# Nanobody substitutions against SH3 domain-binding glutamic acid-rich-like protein 3

The surface this nanobody covers on SH3 domain-binding glutamic acid-rich-like protein 3 is a short strand flanked by helices and loops. It offers exposed backbone, aromatic side chains and acidic glutamates. All structures and outcomes here come from computation, not experiment.

Target sequence: MGVIVYVSSVSSSTELKKHQQKITMVLDGKKIPYEVKDIASSEEAKTEMKHLAGVDAHPPQIANDNVYCGDFFGFDEAVESEELTQFLKL

Starting nanobody: QVQLVESGGGMVQPGGSLRLSCAASGFRLYYWPMSWVRRAPGKGPEWVSVILPYRGSTSYADSVEGRFTISRDNAKNTLYLQMNSLKPEDTALYYCARRYGYDDGDEADYWGQGTQVTVSS

Here is the predicted structure of the unmutated complex.
Amino acid sequence: MGVIVYVSSVSSSTELKKHQQKITMVLDGKKIPYEVKDIASSEEAKTEMKHLAGVDAHPPQIANDNVYCGDFFGFDEAVESEELTQFLKL
Amino acid sequence: QVQLVESGGGMVQPGGSLRLSCAASGFRLYYWPMSWVRRAPGKGPEWVSVILPYRGSTSYADSVEGRFTISRDNAKNTLYLQMNSLKPEDTALYYCARRYGYDDGDEADYWGQGTQVTVSS
């Protein structure tokens, strides 16, 4: 039960790293508990992420248990609109 | 109380168009993965299209891509399926569903009652 952030620890994309970092920084700052699942080190995590967000999905992706919340851009929109609780399904 | 109500089905000739609507109540459909699923005579459910939360992507089954468009109107809390270039093979009962994710099988959270689309000459 709770917020999950799917990330990749091995990426050549600076943009992806910045998105992943912003998500965790915001969650930490708001003291929202979350678990990180690294798709580079776990095939199970990769399968979970693609089940939720689509076969062509790329990290980061956010879920609450088995319910898909959205990608970085959805997260960022929710932060800007002060709707993060709704986005995270809390 | 979550409720999904489909409408807009009917009988059309091959090559025609229809727009299906799904009025949602009890939740904001902008925040949830939403899909259209159809059940043709004598067949099981077939995923048609999905739209992911917020500004998330849309996806379509190969059989309808290029002909069908999923969309939503957040002010009306309504999901749409624009169906163009209809074929007899598109004849089915069309359901609106609130889903947990993109590919979670038949684990939809809530379903509507369905609206019938019949394509025949």
């Amino acid at each position: 039960m709770g917020v999950i952030v799917y990330v990749s620890s091995v990426s050549s994309s600076t943009e992806l790293k910045k998105h992943q970092q912003k998500i965790t920084m915001v969650l930490d700052g708001k003291k929202i508990p979350y678990e990180v699942k690294d798709i580079a080190s776990s095939e199970e995590a990769k399968t979970e992420m693609k089940h939720l967000a689509g076969v062509d999905a790329h990290p980061p992706q956010i879920a609450n248990d088995n319910v898909y919340c959205g990608d970085f851009f959805g997260f960022d929109e929710a932060v800007e609109s002060e709707e993060l609780t709704q986005f995270l399904k809390l | 109380q979550v409720q999904l109500v489909e409408s807009g089905g009917g009988m059309v000739q091959p090559g025609g168009s229809l727009r299906l609507s799904c009025a949602a109540s009890g939740f904001r459909l902008y925040y949830w993965p939403m899909s259209w699923v159809r059940r043709a005579p004598g067949k099981g459910p077939e995923w048609v299209s999905v739209i992911l939360p917020y500004r998330g992507s849309t996806s379509y089954a190969d059989s309808v891509e290029g002909r069908f468009t999923i969309s939503r109107d957040n002010a009306k809390n309504t999901l749409y399926l624009q169906m163009n270039s209809l074929k007899p093979e598109d004849t089915a009962l069309y359901y609106c569903a609130r889903r947990y994710g993109y590919d979670d099988g038949d684990e939809a959270d809530y379903w509507g009652q369905g609206t019938q689309v019949t394509v025949s000459s």

Residues are numbered sequentially along each chain, not by an antibody scheme. Initially, the binder's CDR1 loop meets target V67, Y68, E77, E83, Q86 and K89. CDR2 lies against target Y68, G74 and F87, while CDR3 follows target H51 to G54 and the strand at V67 and Y68. Each trial is built on, and compared with, the best variant so far, called the working design.

## 1. Y100R+D106G

On a first look, Y100R+D106G seems to help predicted binding. In CDR3, arginine keeps the tyrosine's contact with target V67 and its backbone hydrogen bond to target Y68, and also reaches target N66. Binder position 106 has no steady contact before or after. Elsewhere, binder R28 gains a salt bridge to target E83.

A more positive binder may suit this acidic surface, but neither substitution can be credited alone. Both enter the working design.

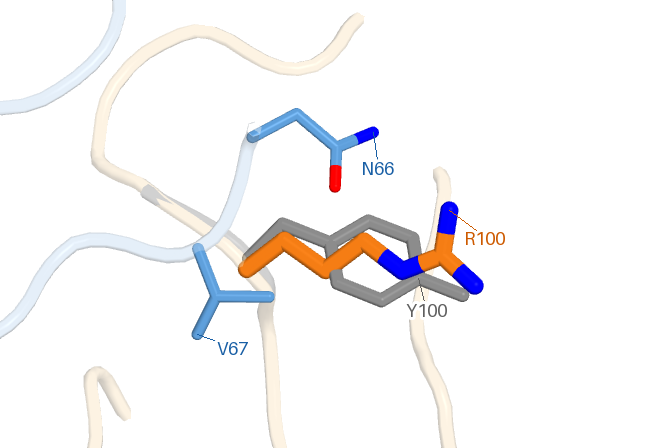
Y100R beside target N66 and V67, with the old side chain gray, the new one orange and target residues blue. The close-ups each come from a single predicted structure, whose polar contacts are dashed; the text goes by what most predictions agree on, which may be fewer bonds.

## 2. P53Y

The change is P53Y, and the predicted hold on the target is looser. The CDR2 proline rests against target Y68 and C69, whereas tyrosine keeps only Y68. Binder Y54 gains a hydrogen bond to target D71, but binder P33 and L52 lose their packing, suggesting that the larger ring displaces its neighbors. Proline stays.

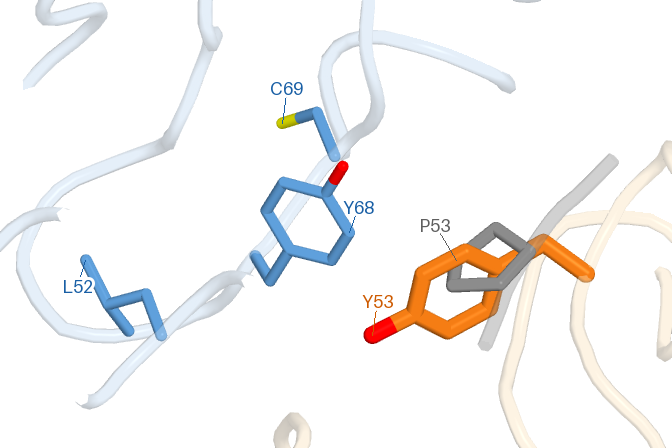
P53Y with target L52, Y68 and C69.

## 3. Y30R+Y31N

The Y30R+Y31N substitutions are roughly neutral for predicted affinity. In CDR1, R30 replaces the tyrosine's hydrogen bond and packing at target E77 with salt bridges to E77 and E83. N31 keeps the backbone hydrogen bond to target K89 but loses the ring's contacts with target E83 and F87. Gains and losses may cancel, and the pair is not carried forward.

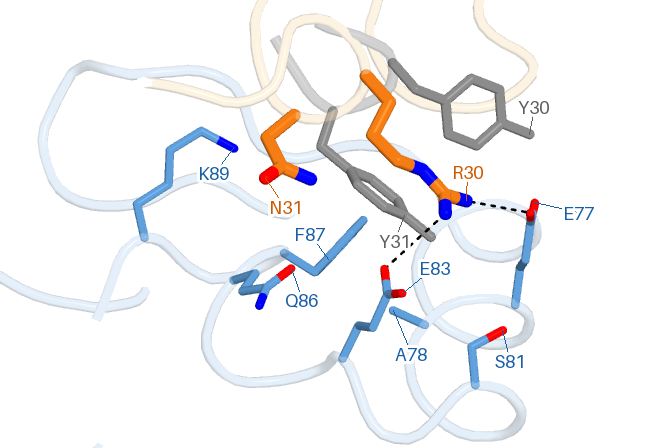
Y30R+Y31N among target residues including E77, E83, F87 and K89.

## 4. Y54K

Y54K is predicted to make a far looser binder than the working design. The CDR2 tyrosine lies against target G74 and E77, while the lysine variant cannot be placed reliably on the target. A positive charge may be hard to accommodate here despite the nearby glutamate. The substitution is dropped.

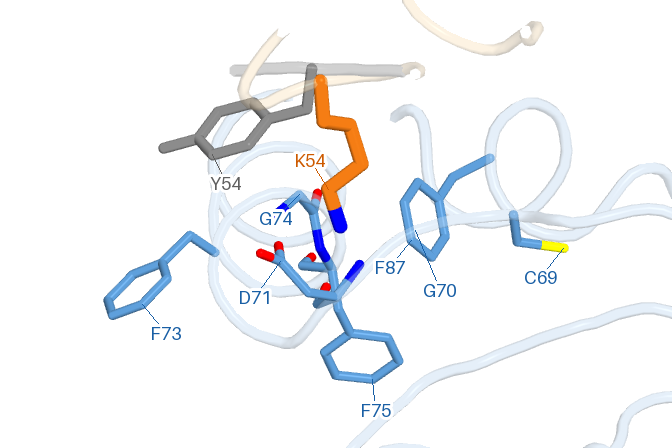
Y54K laid onto the earlier design's pose, near target D71, F73, G74 and F87.

## 5. R28T

At a glance, R28T seems to leave predicted binding about the same. This CDR1 position gives up its salt bridge to target E83, and threonine only grazes target Q86. The bridge therefore appears dispensable, perhaps because water competes well for surface charges. The working design keeps arginine.

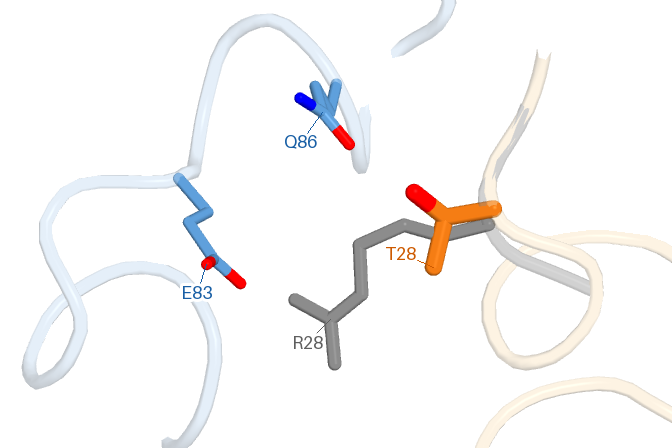
R28T with target E83 and Q86.

## 6. R28N+Y54R

With R28N+Y54R, the modelled hold is far looser. No dependable binding arrangement emerges to show what replaces the bridge from binder R28 to target E83, or the contacts of binder Y54 with target G74 and E77. Trials 4 and 5 cast suspicion on a positive charge at 54, though this pair cannot isolate it. Neither is kept.

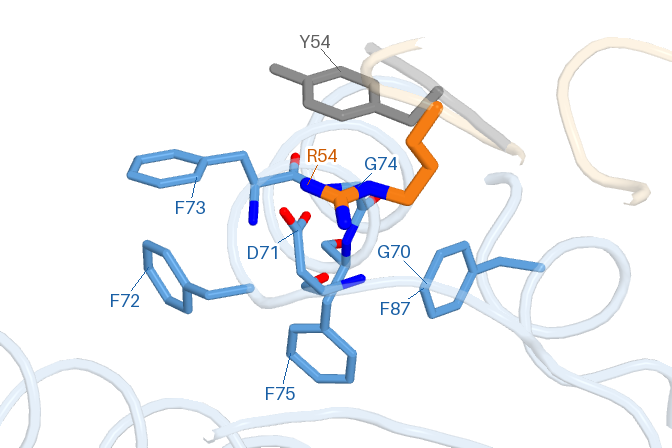
Y54R laid onto the earlier design's pose, near target D71, F73, G74 and F87.

## 7. R28E

The R28E substitution sharply reduces predicted affinity. The arginine that pairs with target E83 becomes an acid, and the variant has no reliable placement. Since threonine is tolerated, repulsion from E83 is a likelier cause than the missing salt bridge. Removing a charge and reversing it are different tests. Arginine stays.

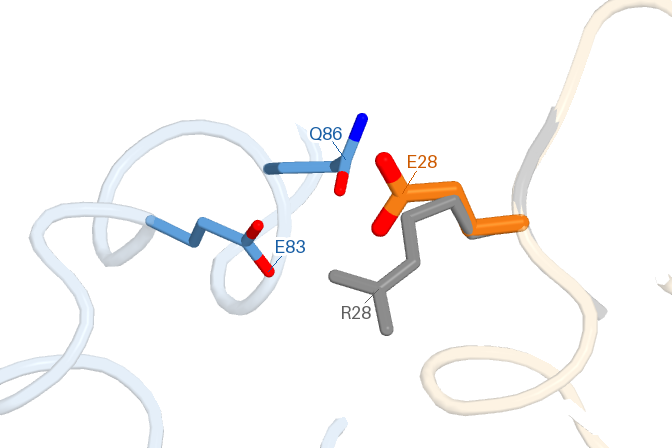
R28E laid onto the earlier design's pose, beside target E83 and Q86.

## 8. W32G+D103M

W32G+D103M is expected to bind far more loosely than the working design. Beforehand, W32 in CDR1 lies against target V67 and K89, and D103 in CDR3 touches target H51 and bonds to it backbone to backbone. Afterward, no trustworthy complex is found. Losing the large tryptophan ring is a plausible cause, but methionine may contribute. Both are discarded.

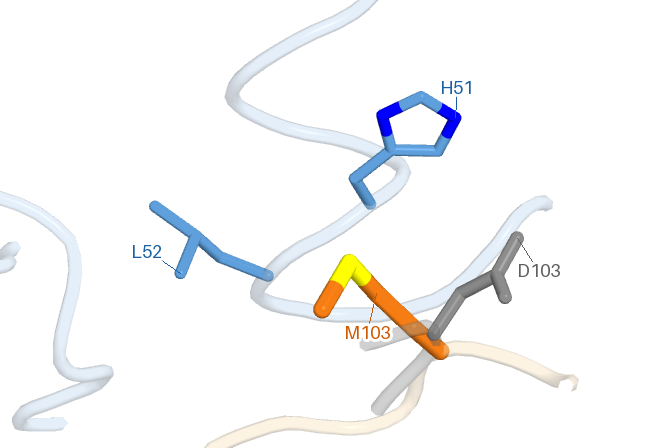
D103M with target H51 and L52.

## 9. L52F

A quick look at L52F suggests that it hurts predicted binding. In CDR2, phenylalanine touches target A53 and Y68 just as leucine does. Binder R55 gains contact with target F73, while binder P33 loses target Y68. The rigid ring may crowd the fit around Y68, although the contacts do not settle this. Leucine stays.

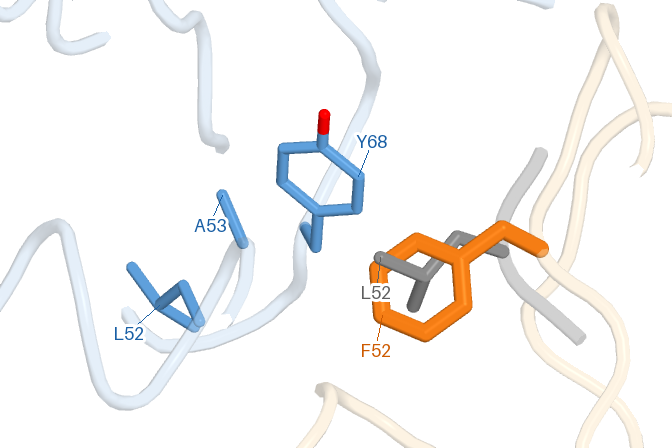
Binder L52F with target L52, A53 and Y68.

## 10. Y54V

The change is Y54V, and the computed hold is tighter. Valine keeps the contacts with target G74 and E77 and adds target F87. Nearby, binder R55 meets target F73, and binder L52 loses target A53. A compact, uncharged side chain may settle more easily against the helix, where glycine leaves the backbone exposed. V54 joins the working design.

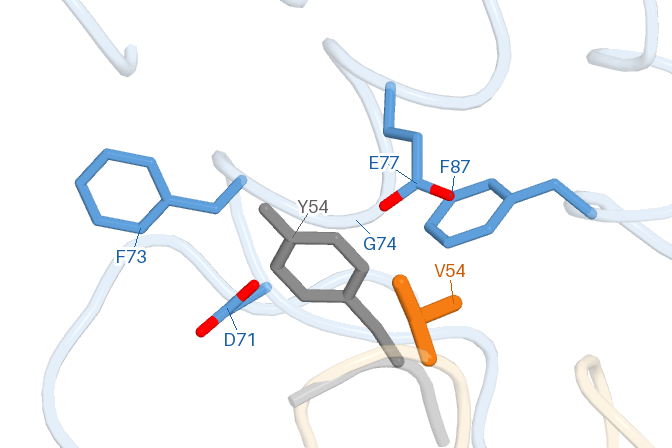
Y54V with target D71, F73, G74, E77 and F87.

## 11. W32L

The W32L substitution greatly reduces predicted affinity. Tryptophan spans target V67 and K89, whereas the leucine variant finds no convincing position on the target. Hydrophobic character alone seems insufficient, and the broad, flat ring probably matters, which also fits trial 8. Tryptophan stays.

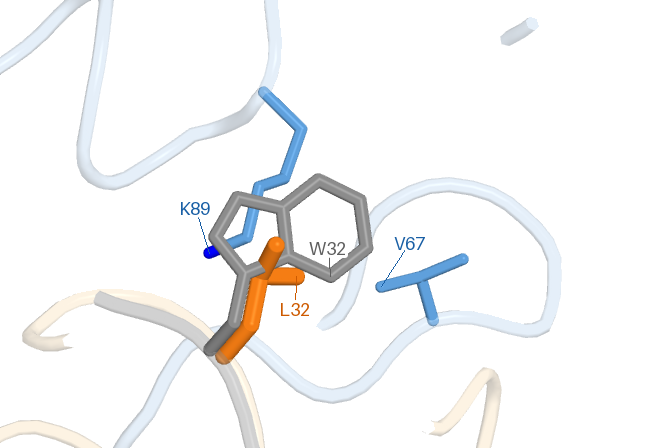
W32L laid onto the earlier design's pose, beside target V67 and K89.

## 12. V54Q

V54Q is predicted to make a tighter binder than the working design. Like valine, glutamine lies against target G74 and F87, but it also forms hydrogen bonds to target E77 and the G74 backbone. These plausibly outweigh the lost contacts of binder P53 with target C69 and binder R55 with target F73.

Unlike lysine or arginine, an amide donates hydrogen bonds without bringing a charge into the interface. Q54 is carried forward.

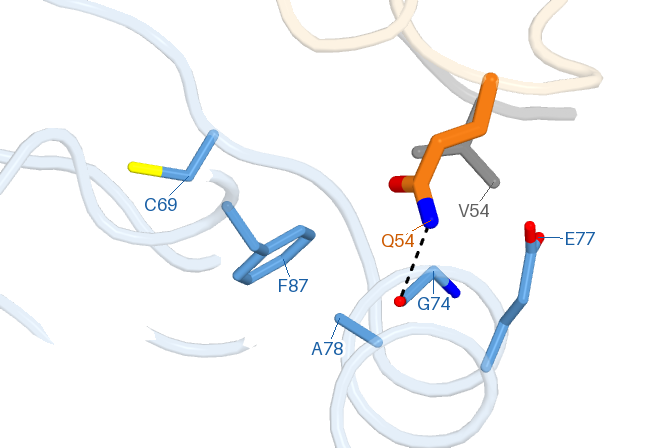
V54Q with target C69, G74, E77, A78 and F87.

## 13. R100I

On first inspection, R100I seems to hurt predicted binding badly. Isoleucine retains the contacts with target N66 and V67 and the backbone bond to target Y68, so the contacts do not explain the drop. Lost positive charge or branching close to the backbone could be responsible. Arginine stays.

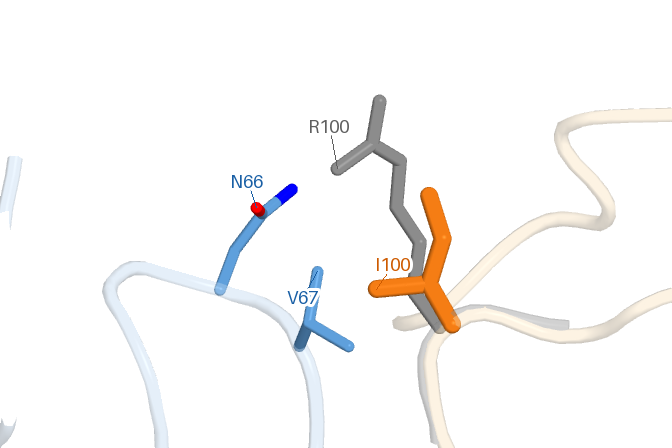
R100I with target N66 and V67.

## 14. P53W

With P53W, the predicted hold is far looser. Tryptophan keeps target Y68 and adds target G70, but binder L52 loses Y68 and binder Q54 loses its bond to the target G74 backbone. As in trial 2, a large ring in place of proline appears to disturb the surrounding loop. Proline is retained.

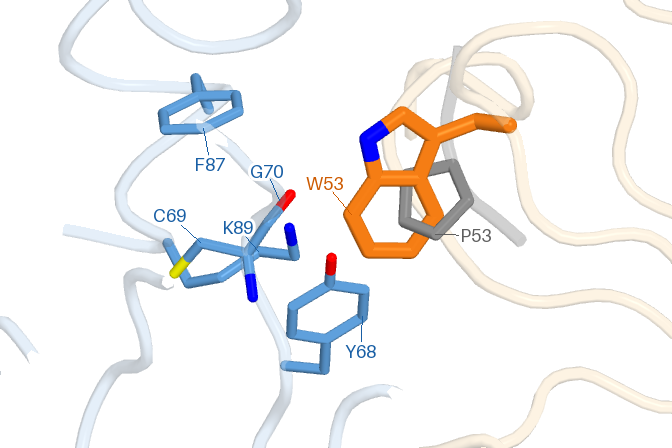
P53W with target Y68, C69, G70, F87 and K89.

## 15. L52P

The L52P substitution reduces predicted affinity. The binder's leucine leans on target Y68, whereas proline makes no lasting contact, and binder Y102 also loses target G54. Proline probably lacks the reach and may reshape CDR2. The working design is unchanged.

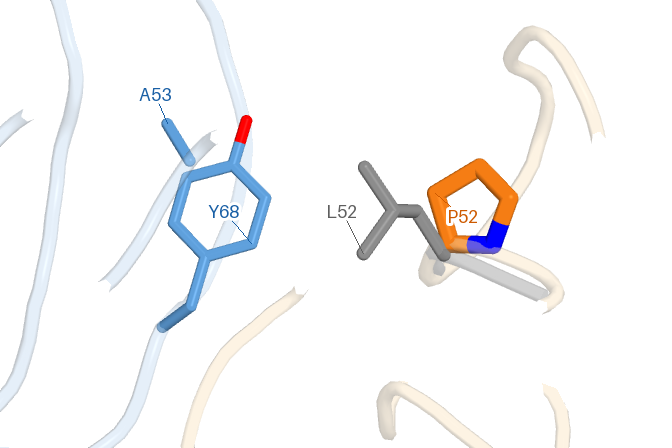
Binder L52P with target A53 and Y68.

## 16. P33N

P33N is expected to give a looser binder than the working design. Either residue at this CDR1 position only brushes target Y68, but with asparagine, binder L52 loses its own Y68 contact. Proline may help indirectly by holding the local backbone in shape, and it stays.

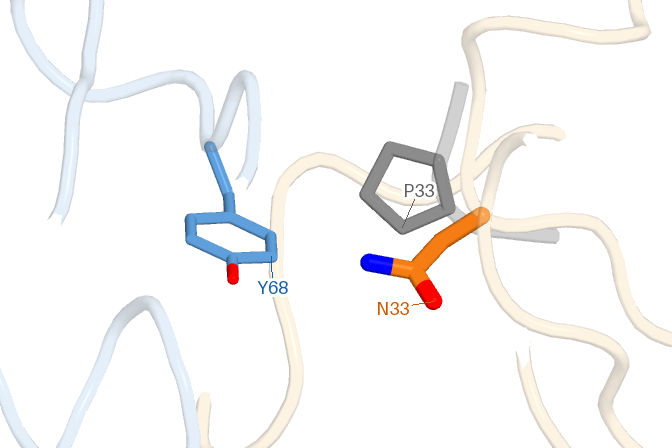
P33N with target Y68.

## What this target wants from a binder

The highest-ranked variant carries Y54Q+Y100R+D106G. It is predicted to bind far better than the start, with a confidently modelled interface.

Final nanobody: QVQLVESGGGMVQPGGSLRLSCAASGFRLYYWPMSWVRRAPGKGPEWVSVILPQRGSTSYADSVEGRFTISRDNAKNTLYLQMNSLKPEDTALYYCARRRGYDDGGEADYWGQGTQVTVSS

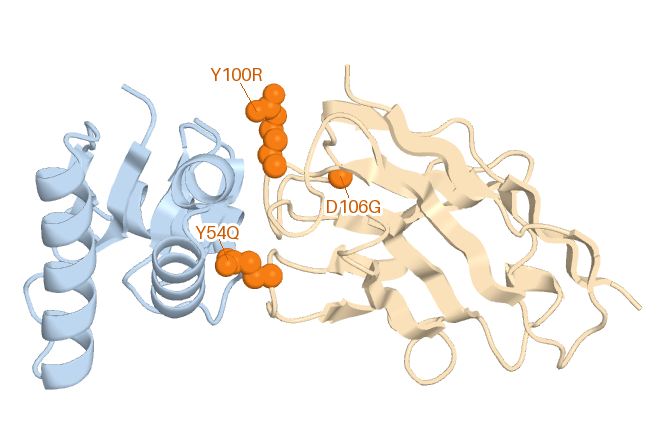
The final complex, with the target pale blue, the binder pale orange and side chains that differ from the start as orange spheres.

Around the target strand, the predictions favor a close fit: the broad ring of binder W32 against target V67 and K89, and the modest side chains of binder L52 and P53 against target Y68, apparently supported by binder P33. At binder position 54 they favor an uncharged residue smaller than tyrosine, with glutamine, which bonds to target G74 and E77, the best of those tried.

In CDR3, binder R100, Y102 and D103 form backbone hydrogen bonds with target Y68, L52 and H51 respectively, and arginine is strongly preferred to isoleucine at 100. The CDR1 residues facing the target's glutamates allow more freedom, with arginine or threonine at 28, and either tyrosines or the arginine and asparagine pair at 30 and 31.

The predictions argue against a binder with an acid at 28, a positive charge at 54, a smaller residue at 32, aromatic bulk at 52 or 53, proline at 52 or asparagine at 33.